Biochemist: An arginine sits among hydrophobic and acidic residues at a site on our target, an RES domain-containing protein from Bacteroidota.

The target sequence is: MLVYRIVKLKTRTTDLSGMGAFLSGGRWNNEGTYALYTSENPSLALLEILVHTDLTELPPRMFIITVEIDEKAKMLEIKDDELPKNWRIPENMILKEKGDQIFRENKFLGIKCRSAVMPAEYNYILNPHYPDFHKHVKVVKVEALEVDDRLMK

The starting 64-residue minibinder is: MSEKKFKKYQKLLELYFKAKGIKIKKKDIYSKGISKALKKVIEKNPNGDKQDHFDLFNEELEKQ

The two are predicted to dock like this:
């Protein structure tokens, strides 16, 4: 299956380490847990960047990474009834602790969960420390994205 | 950036260099010169995340 990630720097286009989330935390991890955030569509990946970025400081060029996930790898789907009522708020500690625990147990390649930004679509949060991760997860395409000026208006 | 937040940033820079396999003395990461250079990268790139800042900072070091 194909998933998508957008990065602001060309040097990050080959980096599947989850270092960004390790350093900053994410919805499903605290700082200190490696996690690689991907989206089911390139448009969702862009939307995720836009909601966290001051548009006046957005770089004019970004990079779309297409990532292939081996279909035999185990994904844990988080069902709607497993989400706390307020799961869409930023900085939900319940989700961070749950994600940290799932990755520590290391039984799944990653988590499939609805996007808090676009709940009709899914994000895939990958565990870079999953056994043989580089055999299950490969960058198959990198494309430059010129940011349309109308997004900044 | 508060002094407390910046000290956490410097500790994360240690982890970044270790993860990248870059050998640098811990004492040097906290030096006055490196601290000033890292602050400049952060100020010039306010929408960057921590990894963006550390990648850009490391590129500047490699040019020297």
């Amino acid at each position: 299956m194909l998933v998508y990630r957008i990065v602001k720097l060309k040097t990050r286009t080959t980096d599947l380490s989850g270092m960004g989330a390790f350093l900053s935390g994410g919805r499903w991890n605290n700082e200190g847990t490696y996690a690689l955030y991907t989206s089911e569509n390139p448009s969702l990946a862009l939307l995720e960047i836009l909601v966290h970025t001051d548009l006046t400081e957005l770089p004019p060029r970004m990079f779309i990474i297409t990532v292939e996930i081996d279909e035999k790898a185990k994904m844990l789907e988080i069902k709607d009834d497993e989400l706390p009522k307020n799961w869409r708020i930023p900085e939900n500690m319940i989700l961070k602790e749950k994600g940290d625990q799932i990755f520590r147990e290391n039984k799944f390649l990653g988590i499939k969960c609805r996007s808090a930004v676009m709940p009709a679509e899914y994000n895939y949060i990958l565990n870079p420390h999953y056994p043989d991760f580089h055999k299950h997860v490969k960058v198959v395409k990198v494309e430059a994205l010129e940011v349309d000026d109308r997004l900044m208006k | 950036m508060s002094e407390k937040k910046f000290k956490k940033y410097q500790k994360l820079l240690e982890l970044y260099f270790k993860a990248k396999g870059i050998k640098i003395k811990k004492k040097d990461i906290y030096s006055k010169g490196i601290s000033k250079a890292l602050k400049k990268v952060i100020e010039k790139n306010p929408n960057g995340d921590k990894q963006d800042h550390f990648d850009l900072f490391n590129e500047e070091l490699e040019k020297q």

Structural biologist: Every structure and binding change here is a computational prediction, not an observation.

Biochemist: Round one changes binder lysine 50 to isoleucine and glutamine 51 to arginine, in helix 4. True or false: this costs binding.

Structural biologist: True, predicted binding falls. Neither design has a reliable placement on the target, so contacts cannot say why. The start remains the current lead.

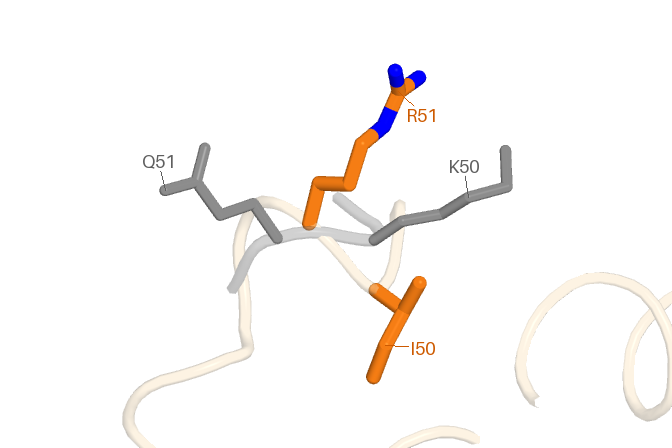
Lysine 50 to isoleucine and glutamine 51 to arginine, with old side chains gray and new ones orange; target residues, otherwise blue, are too distant to appear. Each close-up shows one of several predicted models, with close polar atoms joined by dashes; the text follows the consensus of the predictions, so the two can differ.

Biochemist: Leucine 15 to arginine in helix 1, with asparagine 47 to tyrosine in a loop: keep or toss?

Structural biologist: Keep both; predicted binding improves, and the binder now docks convincingly. Its Arg15 lies against target Phe22 and forms a salt bridge with Glu31, while its Tyr47 covers target Glu57, Leu58, Pro59 and Pro60. Charge pairing and a ring against prolines could each help.

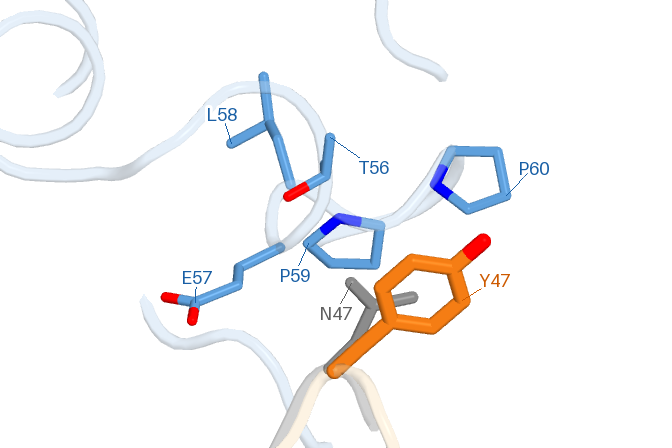
Asparagine 47 to tyrosine, beside target residues Thr56 through Pro60.

Biochemist: Up, down or flat: what does glycine 48 to leucine, in that loop, do to binding?

Structural biologist: Up, in the model, making this the current lead. Glycine had no consistent contact, whereas leucine reaches target Lys8 and Leu9, probably burying nonpolar surface. Binder Leu56 also meets target Leu9, though binder Tyr47 leaves target Leu58 and Pro60.

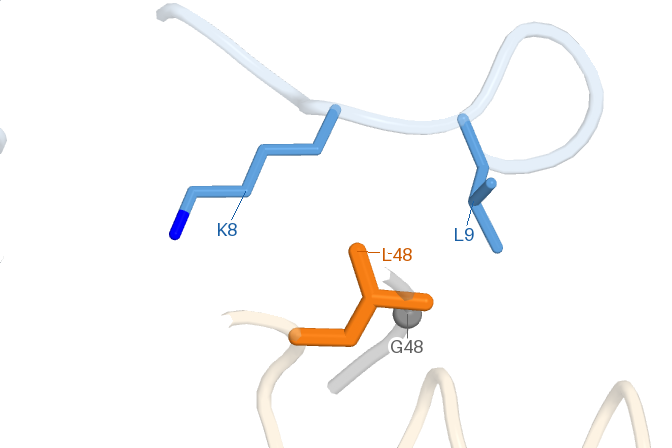
Glycine 48 to leucine, with target Lys8 and Leu9.

Biochemist: My colleague thinks leucine 48 to glutamate binds more poorly than the current lead. Is that so?

Structural biologist: Yes, predicted binding is far weaker, so leucine stays. Glutamate still touches target Leu9 but loses Lys8, and contacts gained elsewhere do not compensate. A charge probably suits that greasy neighbour poorly.

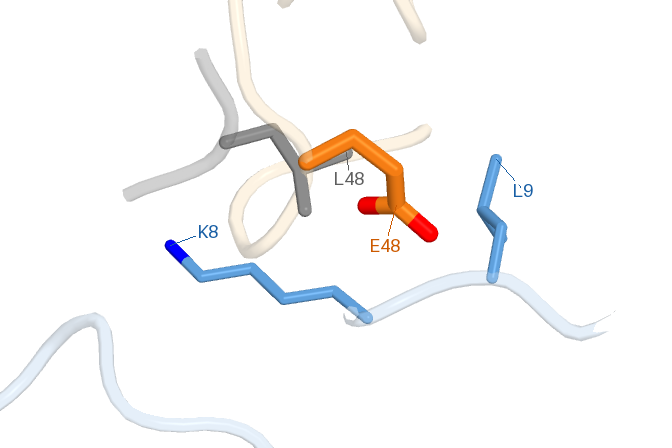
Leucine 48 to glutamate, with target Lys8 and Leu9.

Biochemist: True or false: lysine 50 to serine with aspartate 52 to leucine, in helix 4, costs binding.

Structural biologist: True, the predicted loss is large. Binder Lys50 only grazed target Leu23 and Ser24, but binder Asp52 touched target Leu9 and formed a salt bridge with Arg12. The variant has no dependable placement, perhaps for want of that bridge.

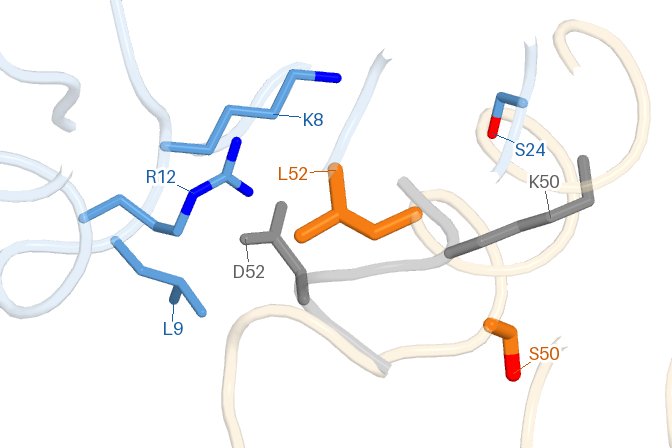
Aspartate 52 to leucine and lysine 50 to serine, with target Lys8, Leu9, Arg12 and Ser24.

Biochemist: Lysine 11 to arginine with leucine 12 to serine, in helix 1: keep or toss?

Structural biologist: Keep; modelled binding improves, and both join the current lead. The contacts do not explain it. Position 11 has no stable partner either way, and serine only brushes target Leu23, where leucine rested. Binder Leu48 also loses target Lys8, and binder Leu56 loses target Leu9.

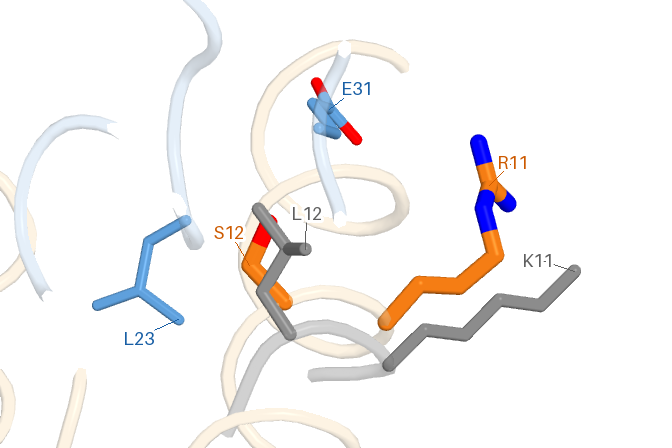
Leucine 12 to serine and lysine 11 to arginine, with target Leu23 and Glu31.

Biochemist: Up, down or flat for alanine 19 to arginine in helix 1, with phenylalanine 54 to aspartate in helix 4?

Structural biologist: Far down, by prediction, with no reliable docking. Binder Ala19 nestled against target Met19 and Phe22, and binder Phe54 against target Leu23. Both edits bring charge to a hydrophobic patch, so either could be responsible.

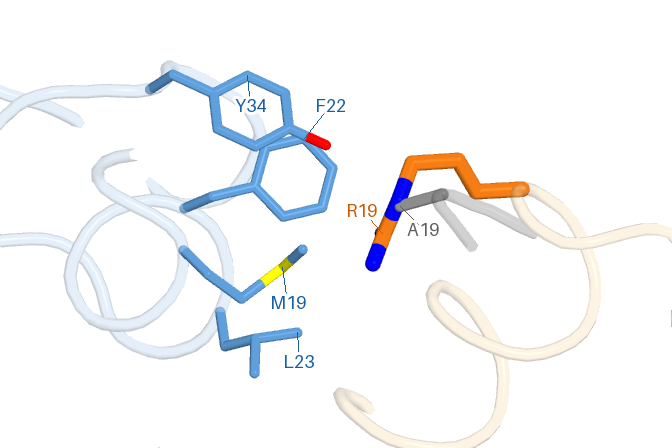
Alanine 19 to arginine, with target Met19, Phe22, Leu23 and Tyr34.

Biochemist: My colleague expects weaker binding from alanine 19 to glycine with glutamine 51 to methionine. Your opinion?

Structural biologist: The model agrees: far weaker. Glycine merely skims the surface alanine occupied. Binder Gln51 made hydrogen bonds to target Arg12, Asp15 and the Gly20 backbone; methionine keeps the packing but, lacking an amide, loses those bonds. Binder Asp49 also loses its salt bridge to target Arg12. Any of these losses could matter.

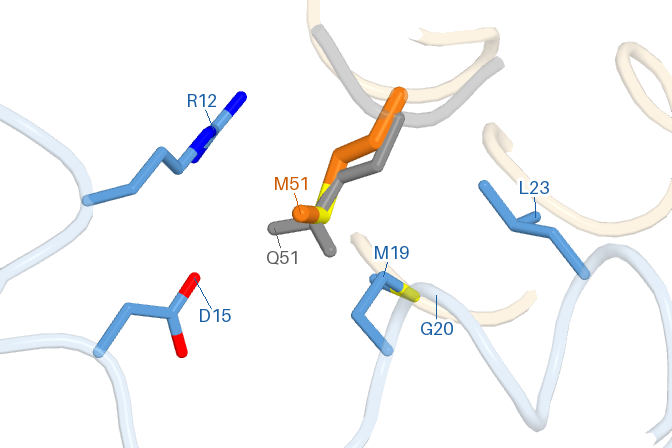
Glutamine 51 to methionine, with target Arg12, Asp15, Met19, Gly20 and Leu23.

Biochemist: True or false: aspartate 52 to phenylalanine, alone, costs binding.

Structural biologist: True, predicted binding drops sharply, and the placement becomes uncertain. A ring cannot replace the aspartate's charge pairing with target Arg12, which is the likely reason.

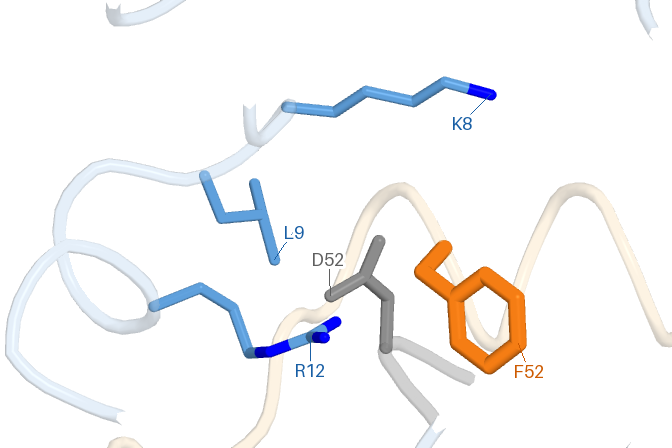
Aspartate 52 to phenylalanine, with target Lys8, Leu9 and Arg12.

Biochemist: Serine 12 to proline with tyrosine 16 to glutamate, in helix 1: keep or toss?

Structural biologist: Toss; computed binding is much worse, with no trustworthy docking. Binder Tyr16 rested on target Leu23, which the serine just grazed. Proline may disrupt the helix, while glutamate swaps an aromatic surface for a charge.

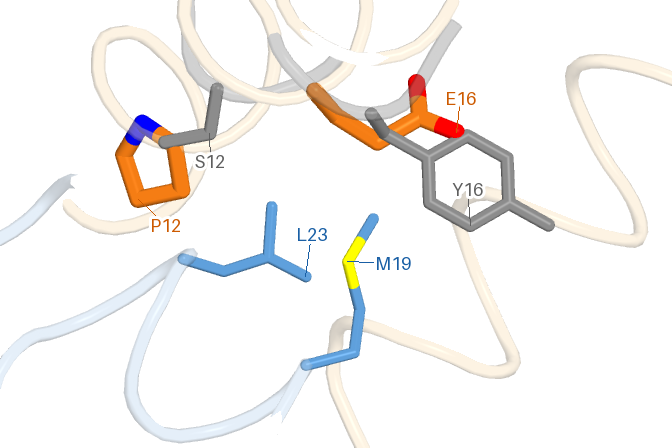
Tyrosine 16 to glutamate and serine 12 to proline, with target Met19 and Leu23.

Biochemist: Up, down or flat for tyrosine 16 to alanine with tyrosine 47 to glutamate?

Structural biologist: Steeply down, in the prediction. Alanine hardly reaches target Leu23. Binder Glu47 keeps the backbone hydrogen bond to target Lys8 and contact with Pro59, but leaves Glu57, possibly through repulsion. Target Arg12 also loses its bridge with binder Asp49 and its hydrogen bond with binder Gln51.

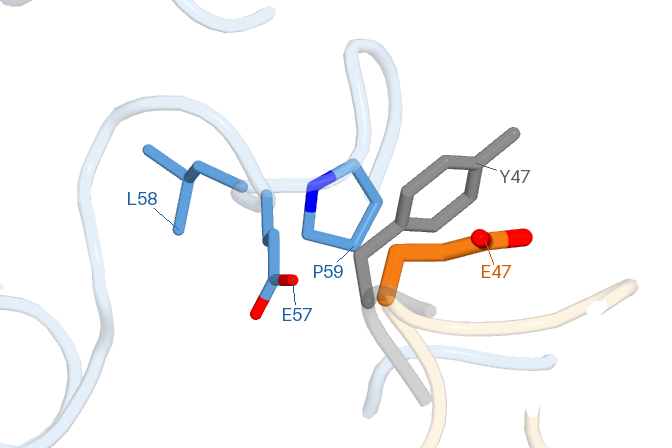
Tyrosine 47 to glutamate, with target Glu57, Leu58 and Pro59.

Biochemist: Does aspartate 52 to valine weaken binding, as my colleague suspects?

Structural biologist: Yes, greatly, according to the model, which cannot place this variant reliably. Valine is close to aspartate in size, so losing the charge facing target Arg12 seems likelier than crowding, though valine also suits helices poorly.

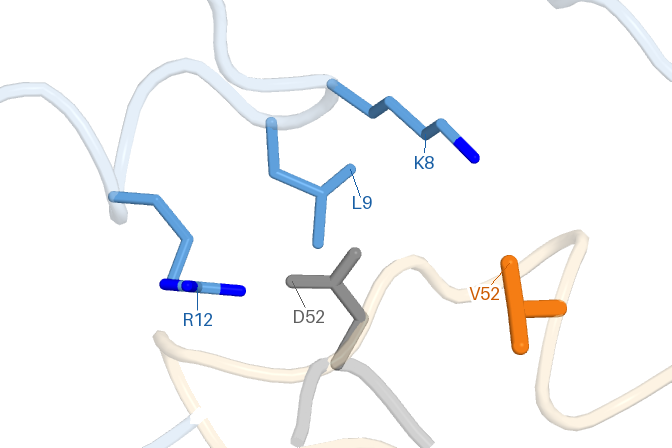
Aspartate 52 to valine, with target Lys8, Leu9 and Arg12.

Biochemist: True or false: aspartate 52 to tryptophan costs binding.

Structural biologist: True, the computed loss is large, and no clear binding position emerges. Whatever tryptophan might offer target Leu9 apparently cannot replace the bridge to Arg12.

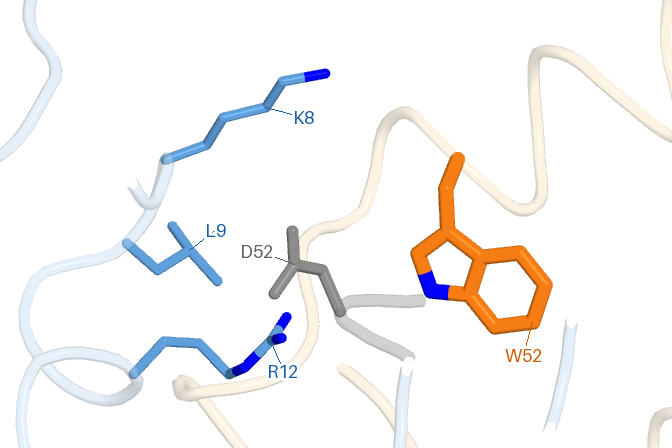
Aspartate 52 to tryptophan, with target Lys8, Leu9 and Arg12.

Biochemist: Alanine 19 to isoleucine with aspartate 52 to leucine: keep or toss?

Structural biologist: Toss; expected binding is far worse, and docking is uncertain. Isoleucine may crowd target Met19 and Phe22, where alanine fitted, but losing the aspartate could suffice.

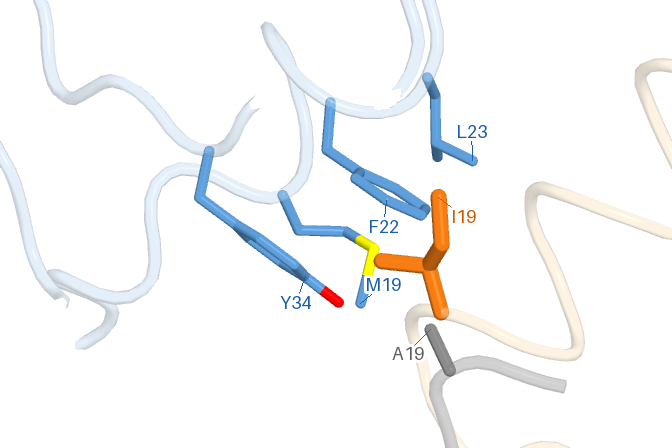
Alanine 19 to isoleucine, with target Met19, Phe22, Leu23 and Tyr34.

Biochemist: Up, down or flat for aspartate 52 to leucine with phenylalanine 54 to methionine?

Structural biologist: Far down, as modelled, again without a dependable placement. Methionine might replace the ring against target Leu23, but this round cannot tell us, since it also removes a partner of target Arg12.

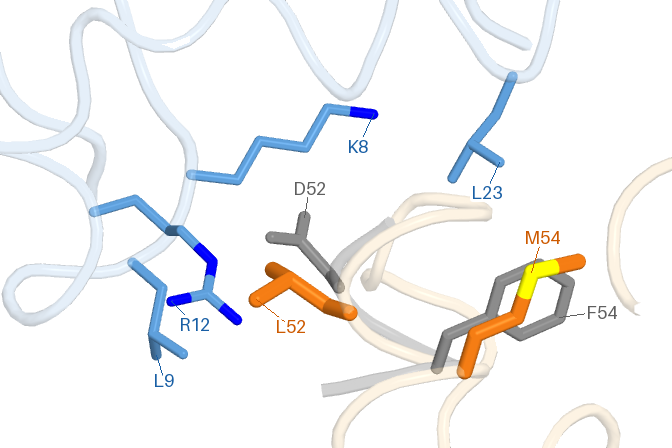
Aspartate 52 to leucine and phenylalanine 54 to methionine, with target Lys8, Leu9, Arg12 and Leu23.

Biochemist: My colleague thinks serine 12 to leucine with tyrosine 47 to arginine weakens binding. Do you agree?

Structural biologist: Yes, predicted binding falls, so the current lead stands. Leucine regains target Leu23. Arginine still touches target Glu57 and Pro59, trading the hydrogen bond to Lys8 for bonds to the Thr56 and Leu58 backbones. Binder Asp49 loses its bridge to target Arg12, which may outweigh the added contacts.

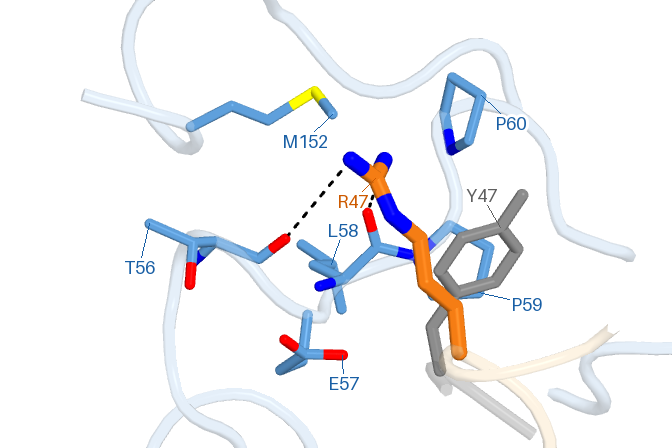
Tyrosine 47 to arginine, with target Thr56 through Pro60 and Met152.

Biochemist: Which design comes out best?

Structural biologist: The one from round six, predicted to bind far better than the start. It carries lysine 11 to arginine, leucine 12 to serine, leucine 15 to arginine, asparagine 47 to tyrosine and glycine 48 to leucine.

Its sequence is: MSEKKFKKYQRSLERYFKAKGIKIKKKDIYSKGISKALKKVIEKNPYLDKQDHFDLFNEELEKQ

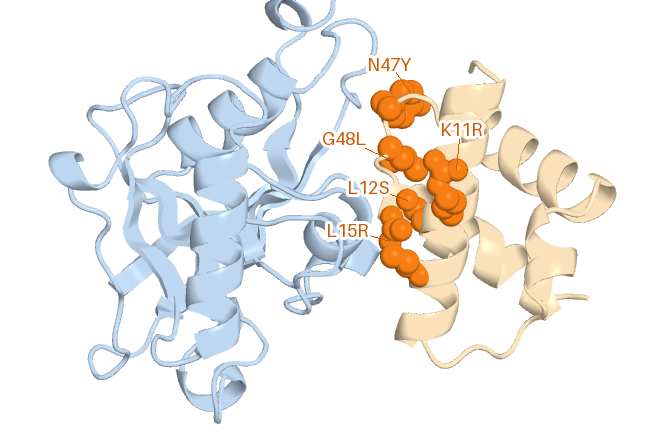
The final complex, with the target pale blue, the binder pale orange and side chains that differ from the start as orange spheres.

Biochemist: So what does this target want from a binder?

Structural biologist: The predictions favor polar partners around target Arg12: salt bridges from binder Asp49 and Asp52, and hydrogen bonds from binder Gln51. Single edits give the clearest support for Asp52, and for the binder's nonpolar Leu48 against target Leu9.

The rest depends on contacts and paired edits. The favored binder sets a positive Arg15 by target Glu31 and an aromatic Tyr47 on target Glu57 and Pro59. Its small Ala19 and aromatic Tyr16 and Phe54, joined by Lys20 and Lys50, cover the target's Met19, Phe22 and Leu23 patch.

The predictions argue against hydrophobic replacements at binder position 52, glutamate at 48 and, less certainly, charges at 16, 19 or 54 or proline in helix 1.